The surface this antibody Fv covers on its target, a sensory transduction regulator from Actinomycetota, runs from a helical face across neighbouring strands and loops. It mixes hydrophobic side chains with many acidic ones.

Target sequence: MSRDPRTTVERFVAELEGETRRLAFAEWGITVDAAGWPLDVGLAIRDGLFRAQAHVIGPDRIDPHDLLRWNRQIPYLCFAHTRDGEVWIQGELPLSAIDPPQLDAFLGLLVLSVVQAREAAGRAKED

Starting binder: VH: EVQLVQSGAEVKKPGASVKVSCKASGYTYNSYFIHWVRQAPGQGLEWIGYIHFYYGIPTYARKFQGRVTMTADTSTSTVYMELSSLRSEDTAVYYCARGSHWKANLLAYWGQGTLVTVSS VL: DVQVTQSPSSLSASVGDRVTITCRSSQSLQDDRGKNRLSWYLHKPGKAPQLLIYEASTRASGVPDRFSGSGSGTDFTLTISSLQPEDFATYYCQQIKDRPLTFGQGTKVEIK

The two are predicted to dock like this:
Amino acid sequence: MSRDPRTTVERFVAELEGETRRLAFAEWGITVDAAGWPLDVGLAIRDGLFRAQAHVIGPDRIDPHDLLRWNRQIPYLCFAHTRDGEVWIQGELPLSAIDPPQLDAFLGLLVLSVVQAREAAGRAKED
Amino acid sequence: EVQLVQSGAEVKKPGASVKVSCKASGYTYNSYFIHWVRQAPGQGLEWIGYIHFYYGIPTYARKFQGRVTMTADTSTSTVYMELSSLRSEDTAVYYCARGSHWKANLLAYWGQGTLVTVSS
Amino acid sequence: DVQVTQSPSSLSASVGDRVTITCRSSQSLQDDRGKNRLSWYLHKPGKAPQLLIYEASTRASGVPDRFSGSGSGTDFTLTISSLQPEDFATYYCQQIKDRPLTFGQGTKVEIK
């Protein structure tokens, strides 16, 4: 391995065009626009993994059967909900997979998946 | 440094289809959205939709649903927009523009435009 | 669909004038963080559109200080504090909160 994963993530986050912040040692936050409102993505290196998570939408806005169906189609990531029905997306990469192109693809899929989920929830409300 | 270069002008008959290309350069990453916007003569700008370049997943404005198809080819850094069943009202300059899912819907970089003329 | 309407449709001004263009949205463009999801563009004939302002008030990179944006919710303003010869163009607002991402009809600024 030619580079330290933490340093790679640190540099990647620092070069992003969005609102970014260092939260703690090996923990970062990114705020982006997803389907017309903010998405806060939490990033961490923990337990030998690069981890990402974000709150998608509140309860009773998306059918859990749709979440399960969508999970079949997104690699490395999954939707989940809390006991209270809050919808999250989360996922992990092994540290050996950490390089700028892979970070871009992984986090890009997270944001795209949230955009699509939020838009599906909005469309159903309109009907 | 970021550049979007579009294919050349097209002249088409009503009922035909047109496929416009947009080649991106000057940016290392692939997780961004390419938007398509058009301007008919004497009219304002009209949003057609976008496609996620890396994943190839499009979203179309309802007005164009069923007539527009967007595709992406990451190997050539090129996206395509195909508009079918052309009418004279589709005569316009068609632009591609780069957004980013990190600043989604922010159209900072634009192609030079492609004039599509639909006439009999 | 969210509609945005600009005023005026056109105006004439001299170099050095202060120019104000308004944009009104049919729905609030403010998100949960108080950010307003509205952009402004400059478009010259034969050229690609150019992003001027995003989030209602943030200047895009390389945009001169004479351009400023303001407003919140449904009412927004683009101001050019001292019009320059290169500012002859049509200006568009665009709401980016909800799809379709609609543009205003445009405001043509002519320099006398």
């Amino acid at each position: 391995m030619s580079r330290d994963p933490r340093t790679t993530v640190e540099r990647f986050v620092a070069e992003l065009e969005g609102e970014t912040r260092r939260l703690a040692f090996a923990e970062w936050g990114i705020t982006v626009d997803a389907a017309g409102w903010p998405l806060d993505v939490g990033l961490a290196i923990r337990d030998g993994l690069f981890r990402a998570q974000a709150h998608v939408i509140g309860p009773d806005r998306i059918d859990p059967h749709d979440l399960l169906r969508w999970n079949r189609q997104i690699p490395y990531l999954c939707f989940a909900h809390t006991r209270d029905g809050e919808v999250w997306i989360q996922g992990e990469l092994p540290l050996s997979a950490i390089d700028p192109p892979q970070l871009d693809a992984f986090l890009g899929l997270l944001v795209l998946s949230v955009v699509q989920a939020r838009e599906a929830a909005g469309r159903a409300k309109e009907d | 440094e970021v550049q979007l270069v579009q294919s050349g002008a097209e002249v088409k008959k009503p009922g035909a289809s047109v496929k416009v290309s947009c080649k991106a350069s000057g940016y290392t990453y692939n997780s961004y959205f390419i938007h398509w916007v058009r301007q008919a003569p004497g009219q304002g700008l009209e949003w057609i939709g976008y496609i996620h370049f890396y994943y190839g997943i499009p979203t179309y404005a309802r007005k164009f649903q069923g007539r527009v198809t967007m595709t992406a080819d990451t190997s050539t850094s090129t996206v395509y927009m195909e508009l079918s069943s052309l009418r004279s009202e589709d005569t316009a300059v068609y632009y591609c523009a780069r957004g980013s899912h990190w600043k989604a819907n922010l159209l900072a970089y634009w192609g030079q435009g492609t004039l599509v003329t639909v006439s009999s | 669909d969210v509609q945005v309407t600009q005023s005026p449709s056109s105006l004439s001004a001299s170099v050095g004038d202060r120019v104000t263009i308004t944009c009104r949205s049919s729905q609030s463009l403010q998100d949960d963080r108080g950010k307003n999801r509205l952009s402004w563009y400059l478009h010259k004939p034969g050229k690609a559109p150019q992003l001027l302002i995003y989030e209602a008030s943030t200047r895009a990179s390389g945009v001169p200080d004479r351009f400023s944006g303001s407003g919140s919710g449904t009412d927004f303003t683009l101001t050019i504090s001292s019009l320059q010869p290169e500012d002859f163009a049509t200006y568009y607002c665009q709401q980016i909160k909800d799809r379709p991402l609609t543009f205003g009809q445009g405001t043509k600024v002519e320099i006398k």

All structures and binding effects described here are computed predictions, and none has been measured. Numbering is sequential along each chain and follows no antibody scheme. Binder residues are marked heavy or light, and unmarked residues belong to the target. Each mutant is compared with the parent, the best design so far.

## Light R37Y

The swap light R37Y, in CDR-L1, increases predicted affinity. The arginine forms a salt bridge with D33, whereas the tyrosine lies against D33 and G36, and light K97 gains a hydrogen bond to the G36 backbone. Glycine leaves its main chain exposed, so a flat ring may fit here better than a flexible charge. This mutant becomes the parent.

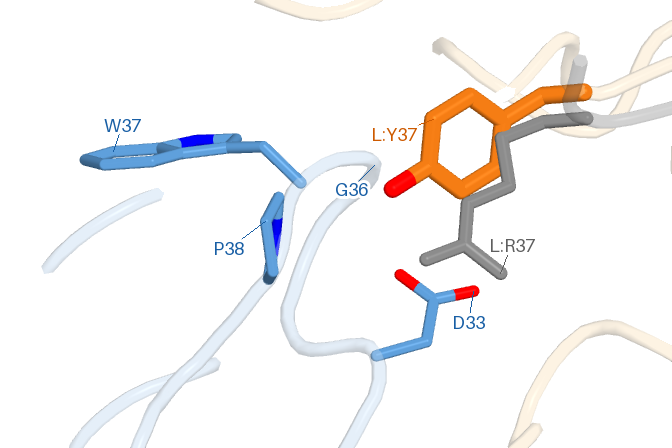
Light R37Y beside D33, G36, W37 and P38, with the old side chain gray, the new one orange and target residues blue. Only one of the repeated predictions is pictured each time, with dashes for its possible hydrogen bonds; a bond that most other predictions lack is treated as absent in the text.

## Heavy Y29N

With heavy Y29N, in CDR-H1, predicted affinity is far lower. The parent's tyrosine rests against F12, P100 and D104 and hydrogen-bonds to E15. The mutant cannot be placed reliably on the target, so its contacts are unknown. Asparagine is probably too small and polar to replace the ring, and the tyrosine stays.

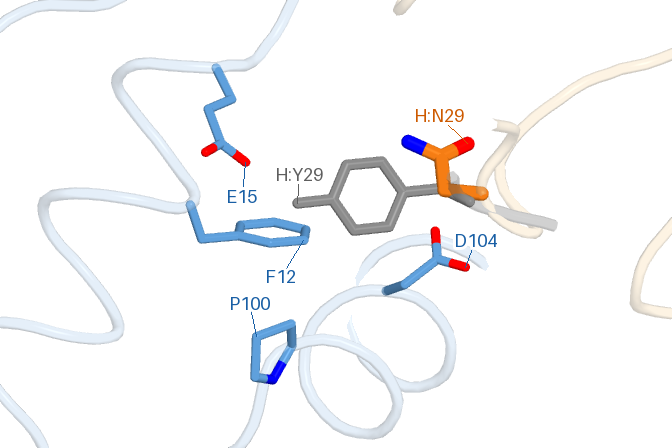
Heavy Y29N, with the mutant laid onto the parent's pose near F12, E15, P100 and D104.

## Heavy Y55M

Predicted affinity decreases with heavy Y55M, in CDR-H2. The tyrosine covers L109 and L112 and hydrogen-bonds to the backbone of A105. The mutant adopts a different pose, with methionine against W70, I74, F79, S113, Q116 and A117. The shift suggests that tyrosine's combination of packing and a directional bond helps fix the binder's position on the helix. The parent is kept.

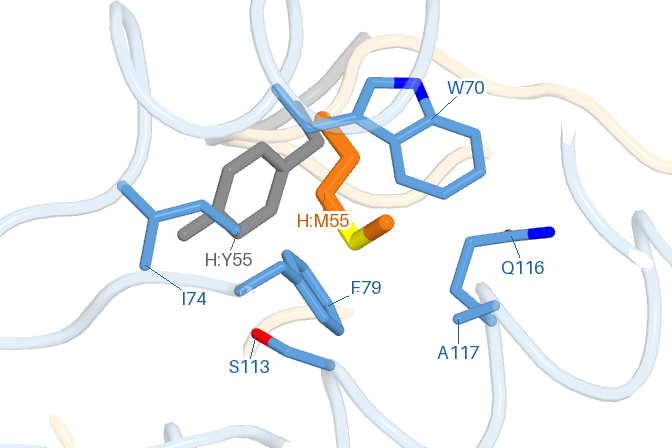
Heavy Y55M, with the parent laid onto the mutant's pose near W70, I74, F79, S113, Q116 and A117.

## Heavy R98L

At the base of CDR-H3, heavy R98L decreases predicted affinity sharply. The arginine, salt-bridged to E17 in the starting design, only grazes it in this parent, and leucine makes no lasting target contact. Heavy S100 gains a hydrogen bond to E17 and heavy W102 meets F12, but hydrogen bonds are lost from heavy Y29 to E15 and from light K97 to G36. These scattered changes suggest that the arginine supports the loop's shape, so its value may be indirect. The swap is dropped.

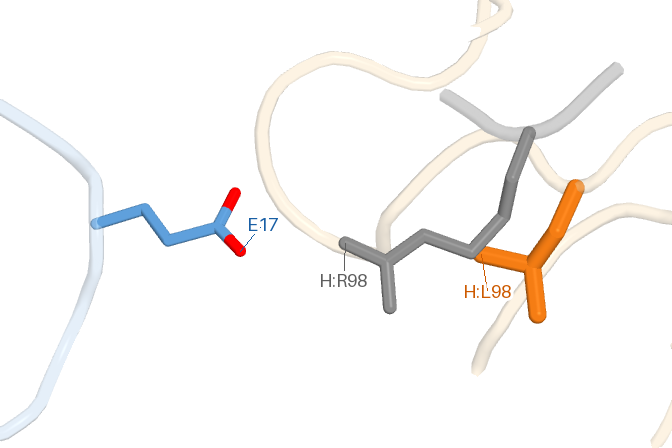
Heavy R98L and target residue E17.

## Light Y37F

Light Y37F removes a hydroxyl from CDR-L1, and predicted affinity is much lower. Phenylalanine still touches D33 but leaves G36. Hydrogen bonds also disappear between light K97 and G36, heavy Y50 and E119, and the backbones of heavy W102 and D33. The hydroxyl has no modelled hydrogen bond to the target, so it may instead help seat the ring and the adjoining loops. Tyrosine is retained.

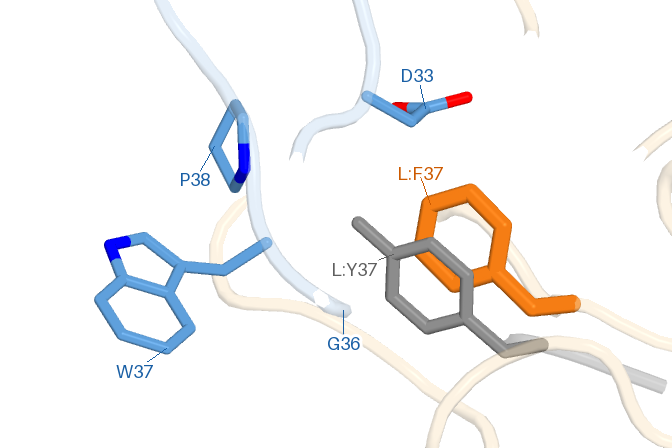
Light Y37F beside D33, G36, W37 and P38.

## Heavy Y29E

The CDR-H1 swap heavy Y29E brings a large decrease in predicted affinity. No dependable pose emerges to compare with the tyrosine's contacts at F12, E15, P100 and D104. Glutamate could be repelled by the nearby acids, but neutral asparagine also fares badly, making loss of the aromatic side chain the likelier shared cause. The parent stands.

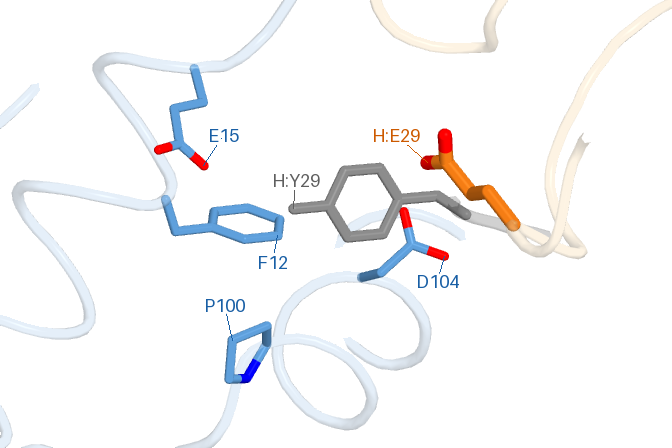
Heavy Y29E with F12, E15, P100 and D104.

## Heavy W102L

Predicted affinity is higher with heavy W102L, in CDR-H3. Leucine gives up the tryptophan's contact with V32 but still fits against L16, E17, G18 and I30, and the main-chain hydrogen bond with D33 persists. No new contact explains the gain, though the smaller hydrophobe may settle in with less strain. The swap is carried forward alongside light R37Y.

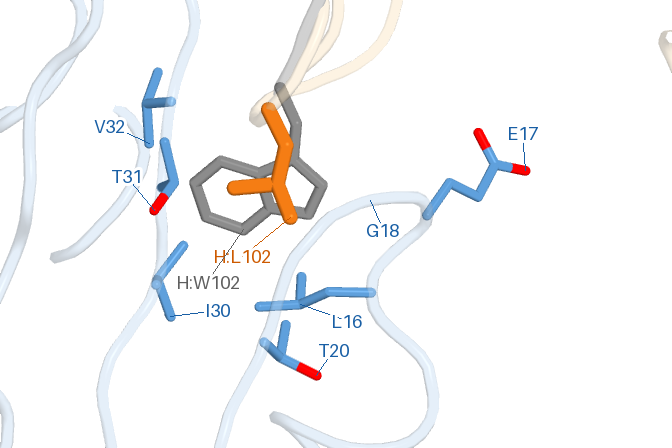
Heavy W102L among L16, E17, G18, T20, I30, T31 and V32.

## Heavy S100M

Heavy S100M, also in CDR-H3, leaves predicted affinity essentially unchanged. Serine only brushes E17, while methionine lies against it. Heavy Y29 gains packing with E15, heavy I57 meets L112, and heavy H101 hydrogen-bonds to the E17 backbone. The added contacts bring no net benefit, perhaps because ordering a long side chain beside an acid has its own cost. The parent keeps its serine.

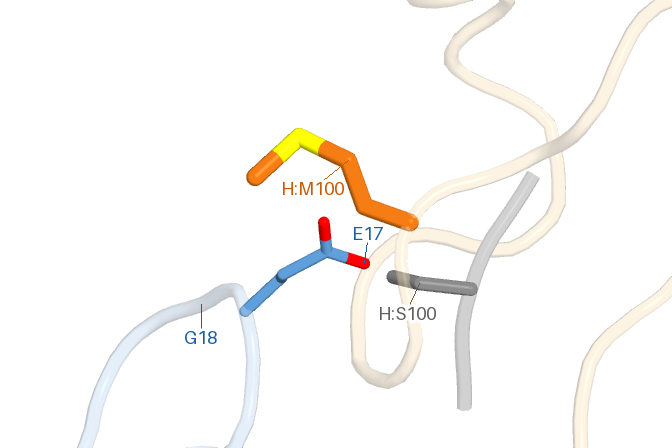
Heavy S100M next to E17 and G18.

## Heavy A104P

When heavy A104P puts proline into CDR-H3, predicted affinity increases. Alanine has no persistent contact with the target, and proline only skims V32, D33 and V111. A salt bridge from heavy R98 to E17, present in this parent, is lost. Since the contacts hardly account for the gain, a plausible inference is that proline stiffens the loop in a suitable shape. This mutant is the new parent.

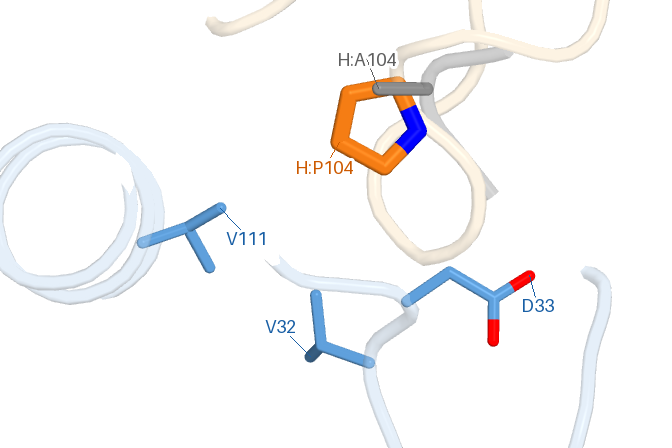
Heavy A104P near V32, D33 and V111.

## Heavy S31D

Predicted affinity decreases steeply with heavy S31D, in CDR-H1. Serine nestles against D104, with hydrogen bonds involving the backbone of each residue. Aspartate replaces that arrangement with a negative charge close to the target's carboxylate. Heavy Y54 also loses contact with A105, and heavy H101 with L16. Repulsion and lost hydrogen bonding probably act together, and the swap is not kept.

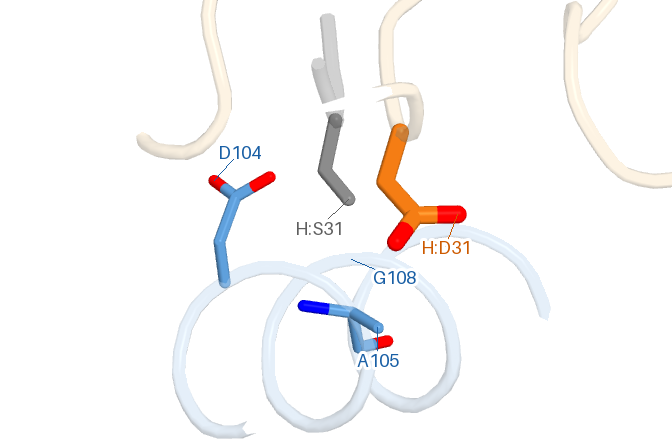
Heavy S31D beside D104, A105 and G108.

## Light R99L

In CDR-L3, light R99L gives about the same predicted affinity as the parent. Arginine touches E119 and forms a salt bridge with it, but also sits near the positive R123. Leucine keeps the packing and removes both charge interactions, which may roughly cancel. Arginine remains in place.

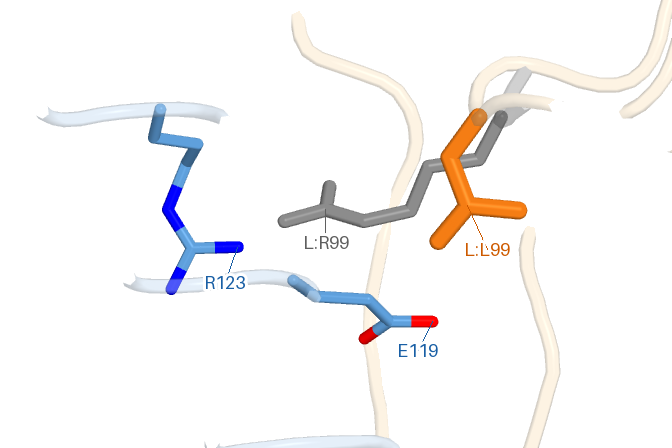
Light R99L with E119 and R123.

## Heavy Y109F

Predicted affinity holds steady with heavy Y109F, at the end of CDR-H3. Tyrosine makes only glancing contact with E17, and phenylalanine has no consistent partner on the target. The hydroxyl appears to contribute little, and the parent is unchanged.

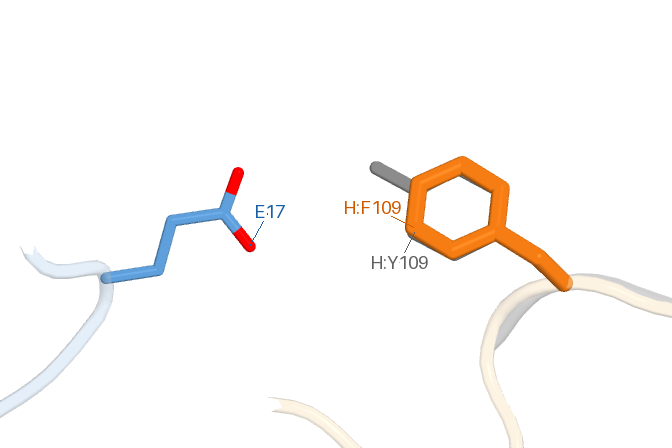
Heavy Y109F and target residue E17.

## Light R99T

The CDR-L3 swap light R99T has no appreciable effect on predicted affinity. Threonine scarcely reaches E119, giving up the salt bridge along with the like-charge approach to R123. Light K97 gains a main-chain hydrogen bond with G36. Taken with the leucine mutant, this suggests a tolerant position. The swap is not adopted.

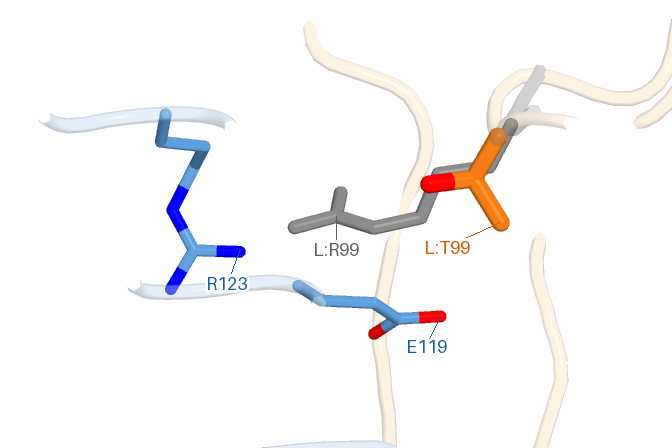
Light R99T with E119 and R123.

## Heavy Y109K

With heavy Y109K, in CDR-H3, predicted affinity is again similar to the parent's. The tyrosine's marginal contact with E17 goes, and lysine forms no stable interaction in its place. An opposite charge in the vicinity of an acid is apparently not enough to help. Tyrosine stays.

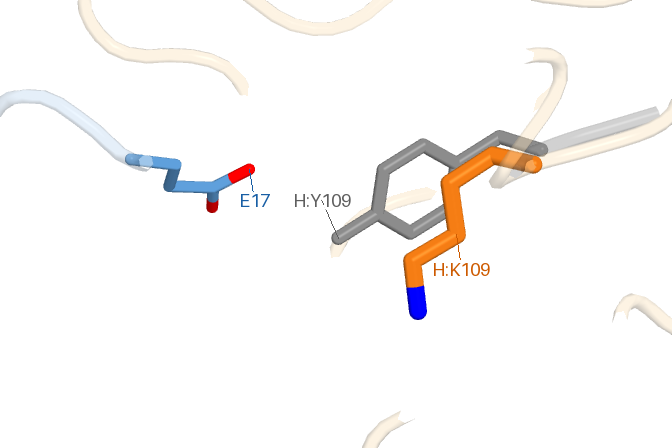
Heavy Y109K and target residue E17.

## Heavy Y54V

Heavy Y54V, in CDR-H2, leaves predicted affinity about level. Tyrosine leans on A105, while the shorter valine makes no sustained contact. That small patch of packing seems dispensable, in contrast to the contribution of neighbouring heavy Y55. The parent is retained.

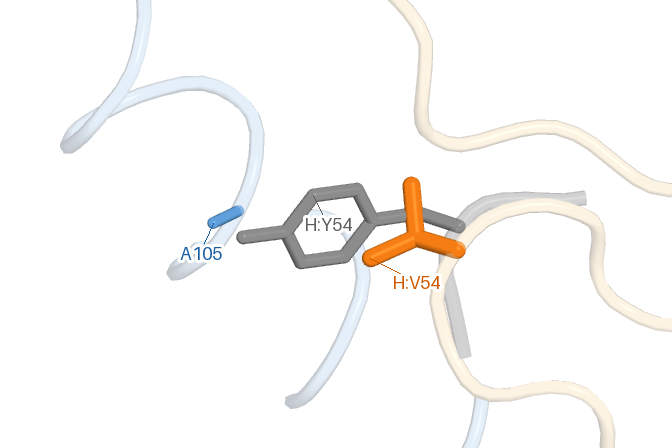
Heavy Y54V and target residue A105.

## The final design and what the target favors

The best design of the series carries light R37Y, heavy W102L and heavy A104P. Its predicted affinity is far higher than that of the starting binder, and its interface is modelled with confidence.

Final binder: VH: EVQLVQSGAEVKKPGASVKVSCKASGYTYNSYFIHWVRQAPGQGLEWIGYIHFYYGIPTYARKFQGRVTMTADTSTSTVYMELSSLRSEDTAVYYCARGSHLKPNLLAYWGQGTLVTVSS VL: DVQVTQSPSSLSASVGDRVTITCRSSQSLQDDRGKNYLSWYLHKPGKAPQLLIYEASTRASGVPDRFSGSGSGTDFTLTISSLQPEDFATYYCQQIKDRPLTFGQGTKVEIK

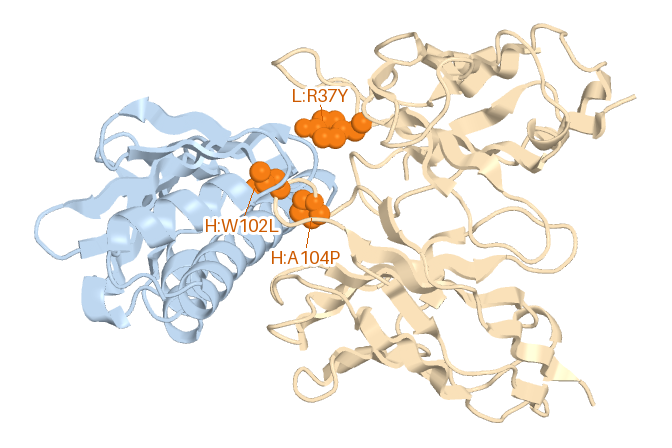
The whole final complex, with the target pale blue, the binder pale orange and the side chains that differ from the start as orange spheres.

On the helical face, the predictions favor tyrosine at heavy 29, against F12, E15, P100 and D104, and tyrosine at heavy 55, against A105, L109 and L112. Each combines packing with hydrogen bonding. Beside D104, they favor a small, neutral serine at heavy 31.

Over the strands and loops, they favor tyrosine at light 37, hydroxyl included, against D33 and G36. CDR-H3 does best with leucine at heavy 102 against L16 and I30, proline at heavy 104 and arginine at heavy 98, the latter two probably for loop shape. Modelled salt bridges join heavy K103 to D33, light K35 to E19 and D33, and light R33 to D40, although no mutant tests them.

Heavy 54, 100 and 109 and light 99 tolerate the swaps tried without gaining from them. The predictions argue against putting an acid next to D104, replacing heavy R98 with a hydrophobe, or trading the tyrosines at heavy 29, heavy 55 and light 37 for side chains that supply only part of their chemistry.